The target is a response regulator from Chitinophagaceae.

Target sequence: MNPTKIYYVEDDRDDAELLTDAFAGVGYGITVFPNPVELFHALHADEFLPTLIILDINLPVMDGIEALHLLKVEPKFKRIPVALLSTTPASATGKVDERQLVFLKPTEYHEYEKIVTRLLSLSESEQPM

Starting nanobody, numbered sequentially like the target: QVQLQESGGGLVQTGGSLRLSCKASGRLSDIDFAAWSRQAPGKQREFVASIDSDGSSTYYSGSVKGRFTVSRDNAKETVYLQMNDLKPEDSAVYYCAAVKSSRGGNYYTSTTYWGRGTQVTVSS

This is the structural model for those sequences.
């Protein structure tokens, strides 16, 4: 069984704290990067890749959809499950594969607990072949 | 604070080349990365290319990979975008950006600095 290892890209401190606290509430730590370039540095340095990457879509300079496309063209990273977070999930329509999971970013803390359960399911479902 | 100034834009024919420059007022080595974005009329701004603080990592959008090269000269505090084999769809205002992250307690904060932009027009 691969240990759960979750990376989150989010430039807004409050949103980063909400998701981090929600994961901590169920006994998981996550690593938060403020931009996709720092994420890529960590991925290239890792001995063991994350079991899930969570990308906020609304990021400055390189947004979450652009970061997703870069991940998917790299053979080493393309198998890592990715979840996108957006306040407007419809904004991803036509920009990503229709099967790409895009989650509505909640406005209240208790809704983050529901998202954490779904995100953990994605991390666990991507067991090695 | 970082102030950014682009130069090198202009009118060029399809298949031509341009080199954009982005001069920074601060130390580019103190930022997480520098980047180029572009915005065509009626479209959202899109990522073009980025280069990290030491120049060892570069990233390109699929639409420009193989045609554009980002580079930096830290002695001049300048980032460049060499654009080759230009196409009409490359016409846009090109913006230089610098992203600086600072750790605030247990979380990072980031600040993005933008230049004013330089127009690139590729004629058929």
């Amino acid at each position: 069984m691969n240990p759960t290892k979750i990376y989150y890209v989010e430039d807004d401190r409050d949103d980063a704290e909400l998701l981090t606290d929600a994961f901590a509430g169920v006994g998981y730590g996550i690593t938060v990067f403020p931009n996709p370039v720092e994420l890529f540095h960590a991925l290239h340095a890792d001995e063991f890749l994350p079991t899930l990457i969570i990308l906020d879509i609304n990021l400055p300079v390189m947004d979450g959809i652009e970061a997703l496309h870069l991940l998917k063209v790299e053979p080493k990273f393309k198998r890592i499950p990715v979840a996108l977070l957006s306040t407007t999930p419809a904004s991803a329509t036509g920009k990503v594969d229709e099967r790409q999971l895009v989650f509505l970013k909640p406005t209240e803390y208790h809704e983050y607990e529901k998202i954490v359960t779904r995100l953990l399911s994605l991390s666990e479902s991507e067991q090695p072949m | 604070q970082v102030q950014l100034q682009e130069s090198g834009g202009g009118l060029v024919q399809t298949g031509g080349s341009l080199r954009l420059s982005c001069k920074a007022s601060g130390r580019l080595s103190d930022i997480d990365f520098a980047a180029w974005s572009r915005q065509a009329p009626g479209k959202q701004r899109e990522f073009v290319a980025s280069i990290d603080s030491d120049g060892s990592s570069t990233y390109y959008s699929g639409s420009v990979k193989g045609r554009f090269t980002v580079s930096r000269d830290n002695a001049k505090e300048t980032v460049y975008l060499q654009m080759n084999d230009l196409k009409p769809e490359d016409s846009a205002v090109y913006y230089c950006a610098a992203v600086k992250s600072s750790r605030g307690g247990n979380y990072y904060t980031s600040t993005t600095y933008w230049g004013r932009g330089t127009q690139v027009t590729v004629s058929s």

Every structure and binding effect described here is computed, not measured.

Can D32L, S50A and Y108H be regarded as beneficial for engaging the target? The binder's Asp32 hydrogen-bonds to target Asn35 near the like-charged Glu38, Ser50 grazes target Val37 and Met62, and Tyr108 packs against target Pro34.

Result: Yes, they are predicted to help, and this variant becomes the parent sequence. Leu32 packs against target Glu38, Ala50 grazes Met62 and His108 retains Pro34. Binder Tyr59 gains target Val37 and Met62, and binder Ser101 hydrogen-bonds to Glu38. No single mutation can be credited.

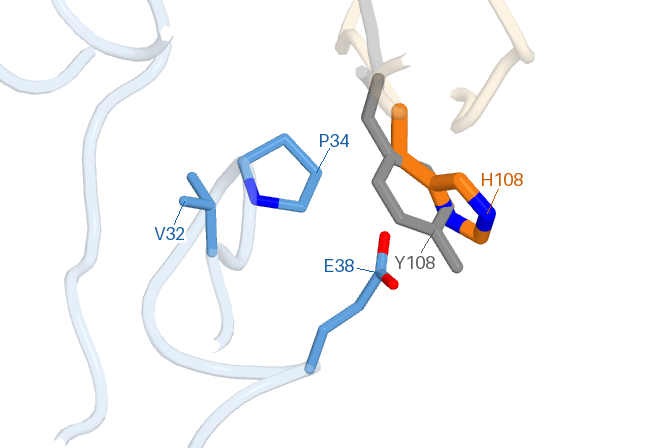
Y108H beside target Val32, Pro34 and Glu38, with the old side chain gray, the new one orange and target residues blue. Throughout, dashed lines are the polar contacts of just the one model drawn; the text goes by what most predictions agree on, which may be fewer bonds.

What do A35R and D52G do to binding? Binder Ala35 and Asp52 only brush target Val61 and His41, respectively.

Result: They severely impair predicted binding, and no reliable pose emerges. A long, charged arginine may not fit beside hydrophobic Val61, although Gly52 could also contribute.

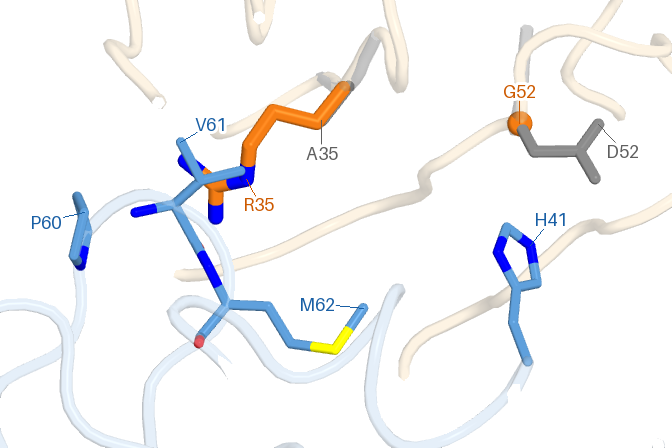
A35R and D52G overlaid on the parent's pose, near target His41, Val61 and Met62.

Does the variant with A97T, G104S and S110F weaken or strengthen the association? Binder Ala97 grazes target Val61, Gly104 has no lasting contact, and Ser110 grazes target Pro34 and Asn35.

Result: It greatly weakens the modelled association. Phe110 packs against Pro34, but the pose shifts, and binder Tyr59, Ser101 and Tyr107 each lose a contact. The added bulk may displace the binder.

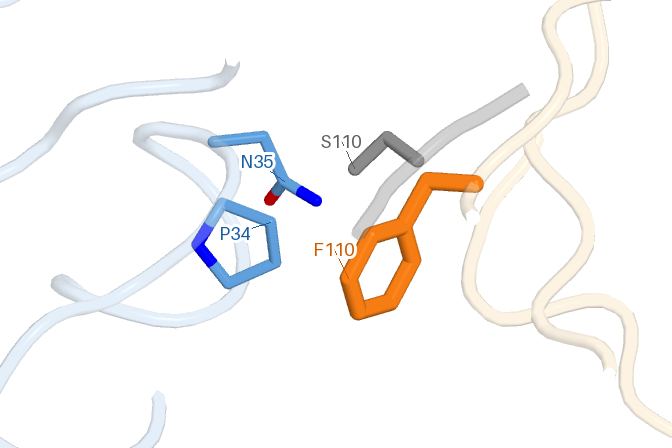
S110F beside target Pro34 and Asn35.

How do D52E and G105E affect recognition of the target? Binder Asp52 lightly touches target His41, while Gly105 has no regular partner.

Result: Predicted recognition is essentially the same, so the parent sequence stays. The longer Glu52 hydrogen-bonds to His41 and packs against target Val37, while Glu105 remains unengaged. Losses elsewhere, including binder Phe33 against target Val61, may offset the gains.

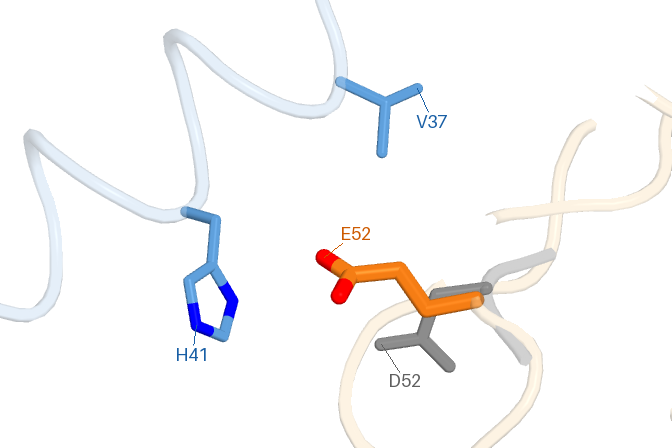
D52E beside target Val37 and His41.

Are S101D, Y107R and S110L beneficial for engagement? Binder Ser101 hydrogen-bonds to target Glu38, Tyr107 rests on target Glu17 and Thr20, and Ser110 skims target Pro34 and Asn35.

Result: No, they are predicted to be highly detrimental. Asp101 loses the hydrogen bond, Arg107 lies against target Arg13, and Leu110 contacts Pro34 as binder His108 leaves it. Like-charge repulsion at Arg13, and possibly Glu38, is a plausible cause.

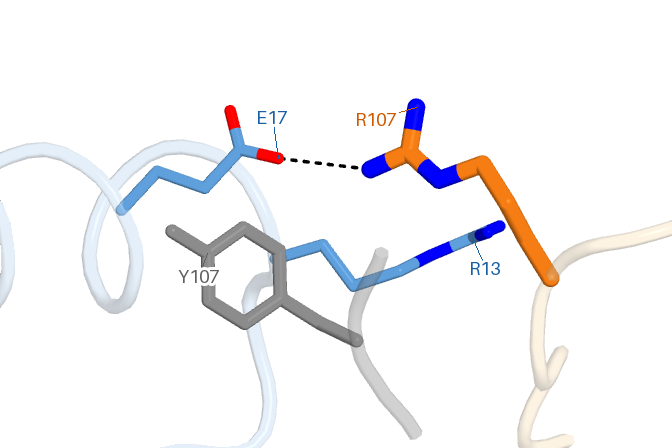
Y107R near target Arg13 and Glu17, with the old binder overlaid on the new pose.

What happens to binding with D52R, Y59R and H108I? Binder Asp52 grazes target His41, Tyr59 packs against target Val37, Phe40, Met62 and Leu70, and His108 meets target Pro34.

Result: Predicted binding is badly impaired, with no dependable pose. Replacing an aromatic ring with a charge on that hydrophobic patch is a likely cause, though the other mutations may share responsibility.

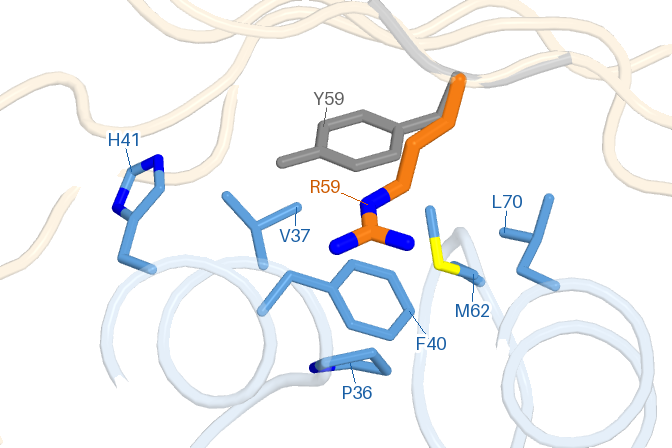
Y59R overlaid on the parent's pose, among target Val37, Phe40, Met62 and Leu70.

Do Y59D and Y107H weaken or strengthen the association? Binder Tyr59 covers the target's hydrophobic patch around Phe40, and Tyr107 lies on target Glu17 and Thr20.

Result: They sharply weaken the predicted association, and the binder cannot be placed with confidence. A short, charged aspartate would cover the patch poorly and be costly to bury, although His107's part is not isolated.

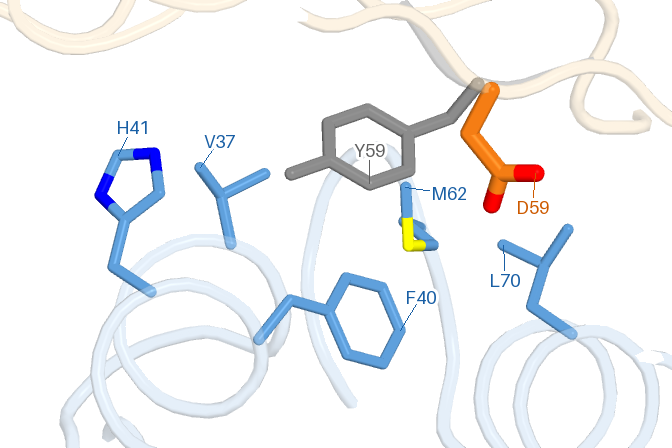
Y59D overlaid on the parent's pose, among target Val37, Phe40, Met62 and Leu70.

What effect do S101Y and G104E have on recognition? Binder Ser101 hydrogen-bonds to target Glu38, and Gly104 makes no persistent contact.

Result: Predicted recognition suffers. Neither new side chain settles on the target, and binder His108 loses target Pro34. Tyrosine may be too large to nestle where serine sits.

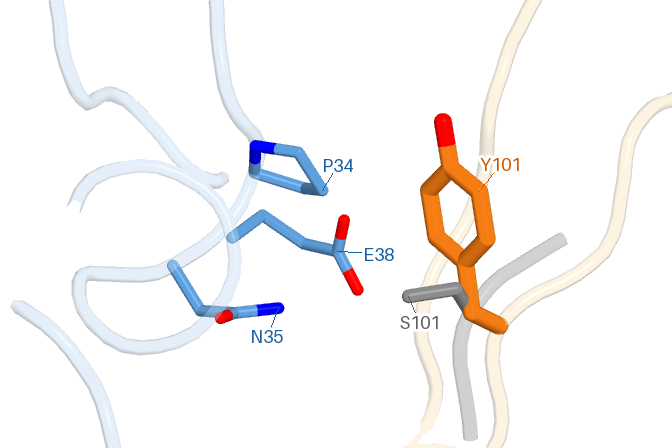
S101Y near target Pro34, Asn35 and Glu38.

Can F33E, S101M and G105L be considered beneficial? Binder Phe33 packs against target Asn35, Val37 and Val61, Ser101 bonds to target Glu38, and Gly105 is unengaged.

Result: No, they are computed to be detrimental. Glu33 hydrogen-bonds to Asn35 and retains Val37, but loses Val61 and approaches the like-charged Glu38. Met101 packs against target Pro34 and Glu38, and Leu105 finds no partner. Trading a ring for an acid here probably costs more than the new contacts return.

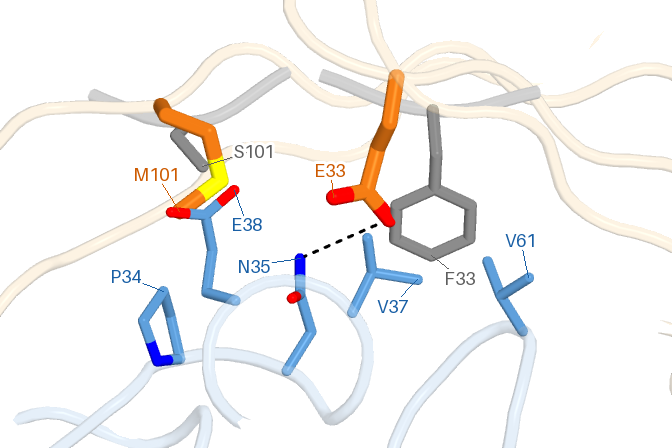
F33E and S101M among target Pro34, Asn35, Val37, Glu38 and Val61.

What do S57T, S101I and Y107L do to binding? Binder Ser57 has no stable contact, Ser101 bonds to target Glu38, and Tyr107 touches target Glu17 and Thr20.

Result: They leave predicted binding about unchanged. Thr57 stays unengaged, Ile101 packs against target Pro34 and Glu38, and Leu107 against target Arg13 and Glu17. Packing may compensate for the lost hydrogen bond.

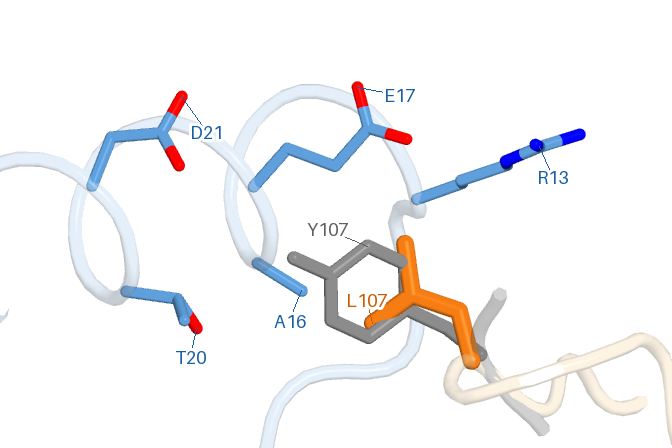
Y107L near target Arg13, Glu17 and Thr20.

Do Y107L and T109S weaken or strengthen the association? Binder Tyr107 sits against target Glu17 and Thr20, while Thr109 grazes target Pro34.

Result: They do neither appreciably in the prediction. Leu107 moves to target Arg13, and Ser109 still grazes Pro34. The tyrosine's contacts appear replaceable.

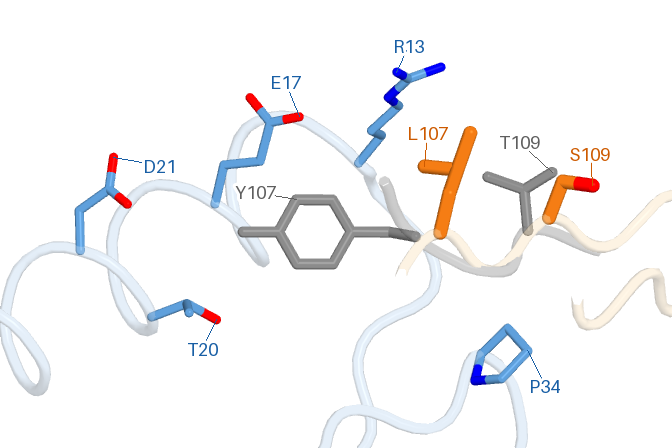
Y107L and T109S near target Arg13, Glu17, Thr20 and Pro34.

How do L32D and Y107E influence recognition? Binder Leu32 packs against target Glu38, and Tyr107 against target Glu17 and Thr20.

Result: Predicted recognition improves, and this variant becomes the parent sequence. The restored Asp32 hydrogen-bonds to target Asn35 despite nearby Glu38. Binder Ser101 switches its hydrogen bond from Glu38 to Asn35 and packs against target Pro34. Glu107 only grazes target Arg13, though their opposite charges may help. Neither mutation's contribution is isolated.

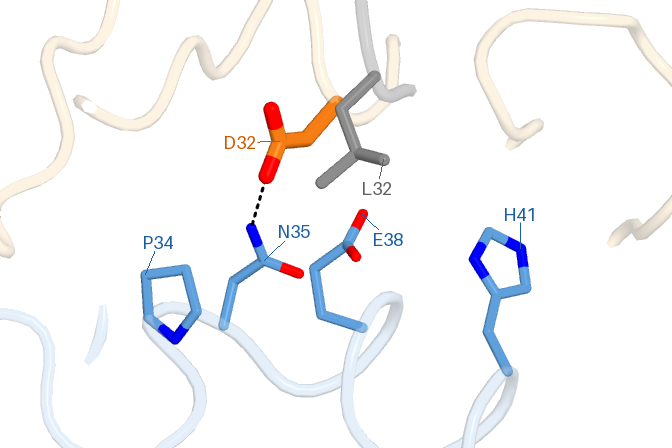
L32D beside target Pro34, Asn35, Glu38 and His41.

Are S57N, Y59Q and H108L beneficial for engagement? Binder Ser57 brushes target His41, and Tyr59 covers the hydrophobic patch. His108 now hydrogen-bonds to the backbone of target Glu10 and packs against target Arg13, Val32 and Pro34.

Result: No, they are predicted to be very detrimental. The binder adopts a different pose, with Asn57 and Gln59 on target Leu104, and Leu108 on target Leu101 and Leu122. Removing both rings probably deprives the original site of its anchors.

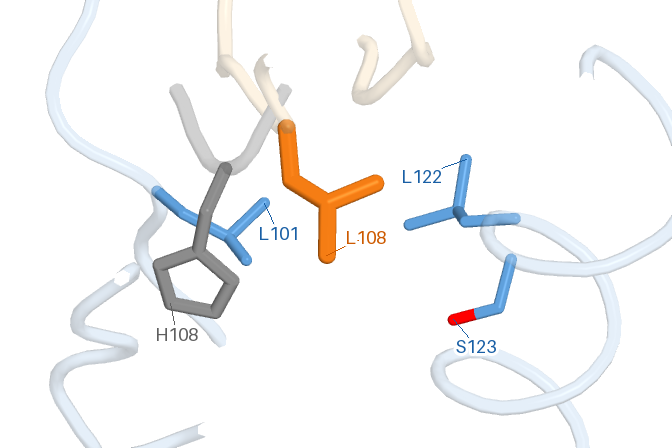
H108L near target Leu101, Leu122 and Ser123, with the old binder overlaid on the new pose.

What do D52S, E107S and H108F do to binding? Binder Asp52 now hydrogen-bonds to target His41, Glu107 skims target Arg13, and His108 bonds to the target's Glu10 backbone beside Pro34.

Result: Computed binding is about unchanged, so the parent sequence stays. Ser52 and Ser107 make only glancing contacts, while Phe108 packs against target Asp11 and Pro34. A ring at 108 may suffice without the hydrogen bond.

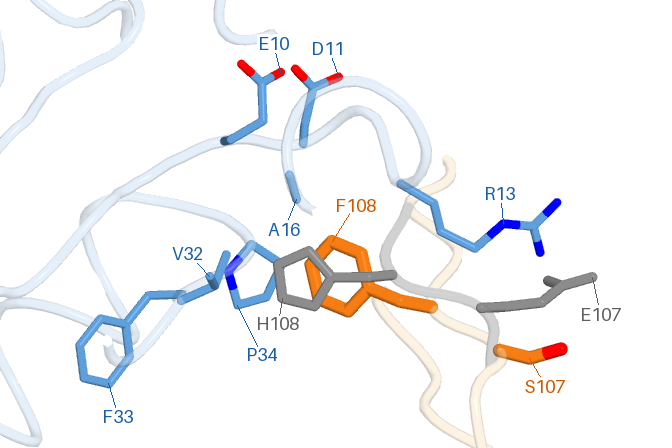
H108F and E107S near target Glu10, Asp11, Arg13 and Pro34.

Do R103G and T109Y weaken or strengthen the association? Binder Arg103 forms a salt bridge with target Glu38, and Thr109 grazes target Asp11.

Result: They do neither, as modelled. Gly103 loses contact, and Tyr109 merely brushes Asp11 and target Arg13. The salt bridge seems dispensable, perhaps because water competes for its charges.

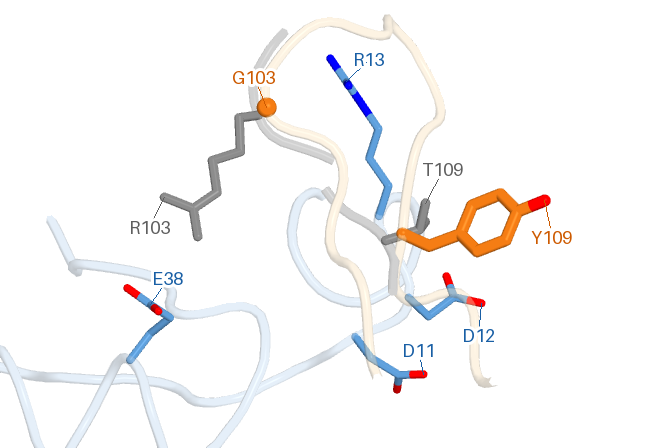
T109Y and R103G near target Asp11, Arg13 and Glu38.

The best design overall is the parent sequence produced by L32D and Y107E. It differs from the start by S50A, Y107E and Y108H, and is predicted to bind better, with a confidently modelled interface.

Final sequence: QVQLQESGGGLVQTGGSLRLSCKASGRLSDIDFAAWSRQAPGKQREFVAAIDSDGSSTYYSGSVKGRFTVSRDNAKETVYLQMNDLKPEDSAVYYCAAVKSSRGGNEHTSTTYWGRGTQVTVSS

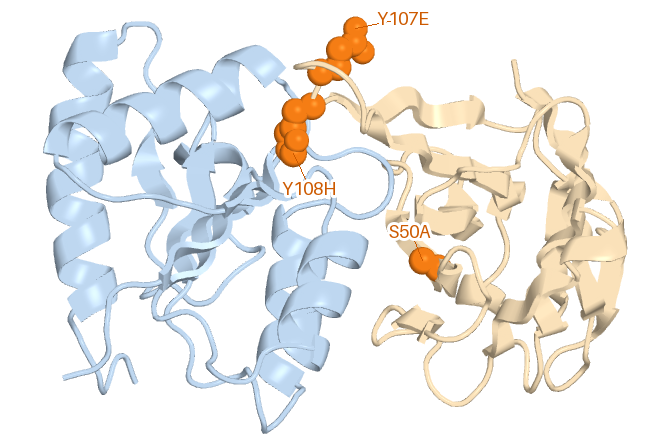
The final complex, with the target pale blue, the binder pale orange and the changed side chains as orange spheres.

The predictions favor hydrophobic cover for the target's Val37, Phe40, Val61, Met62 and Leu70. Binder Tyr59 and Phe33 appear central, with Phe47, Ala97, Val99 and Trp114 also packing against Val61. They favor a ring, histidine or phenylalanine, at binder position 108 against target Pro34. Binder Asp32 and Ser101 supply hydrogen bonds to target Asn35, although isoleucine is tolerated at 101. Position 52 accepts aspartate, glutamate or serine beside target His41, and position 107 accepts varied neutral or acidic side chains.

The predictions argue against charged or small polar replacements for binder Tyr59, acids at 33 or 101 near target Glu38, arginine at 107 near target Arg13, and added bulk at 35 or 110. Each of these warnings is an inference from variants carrying several mutations at once.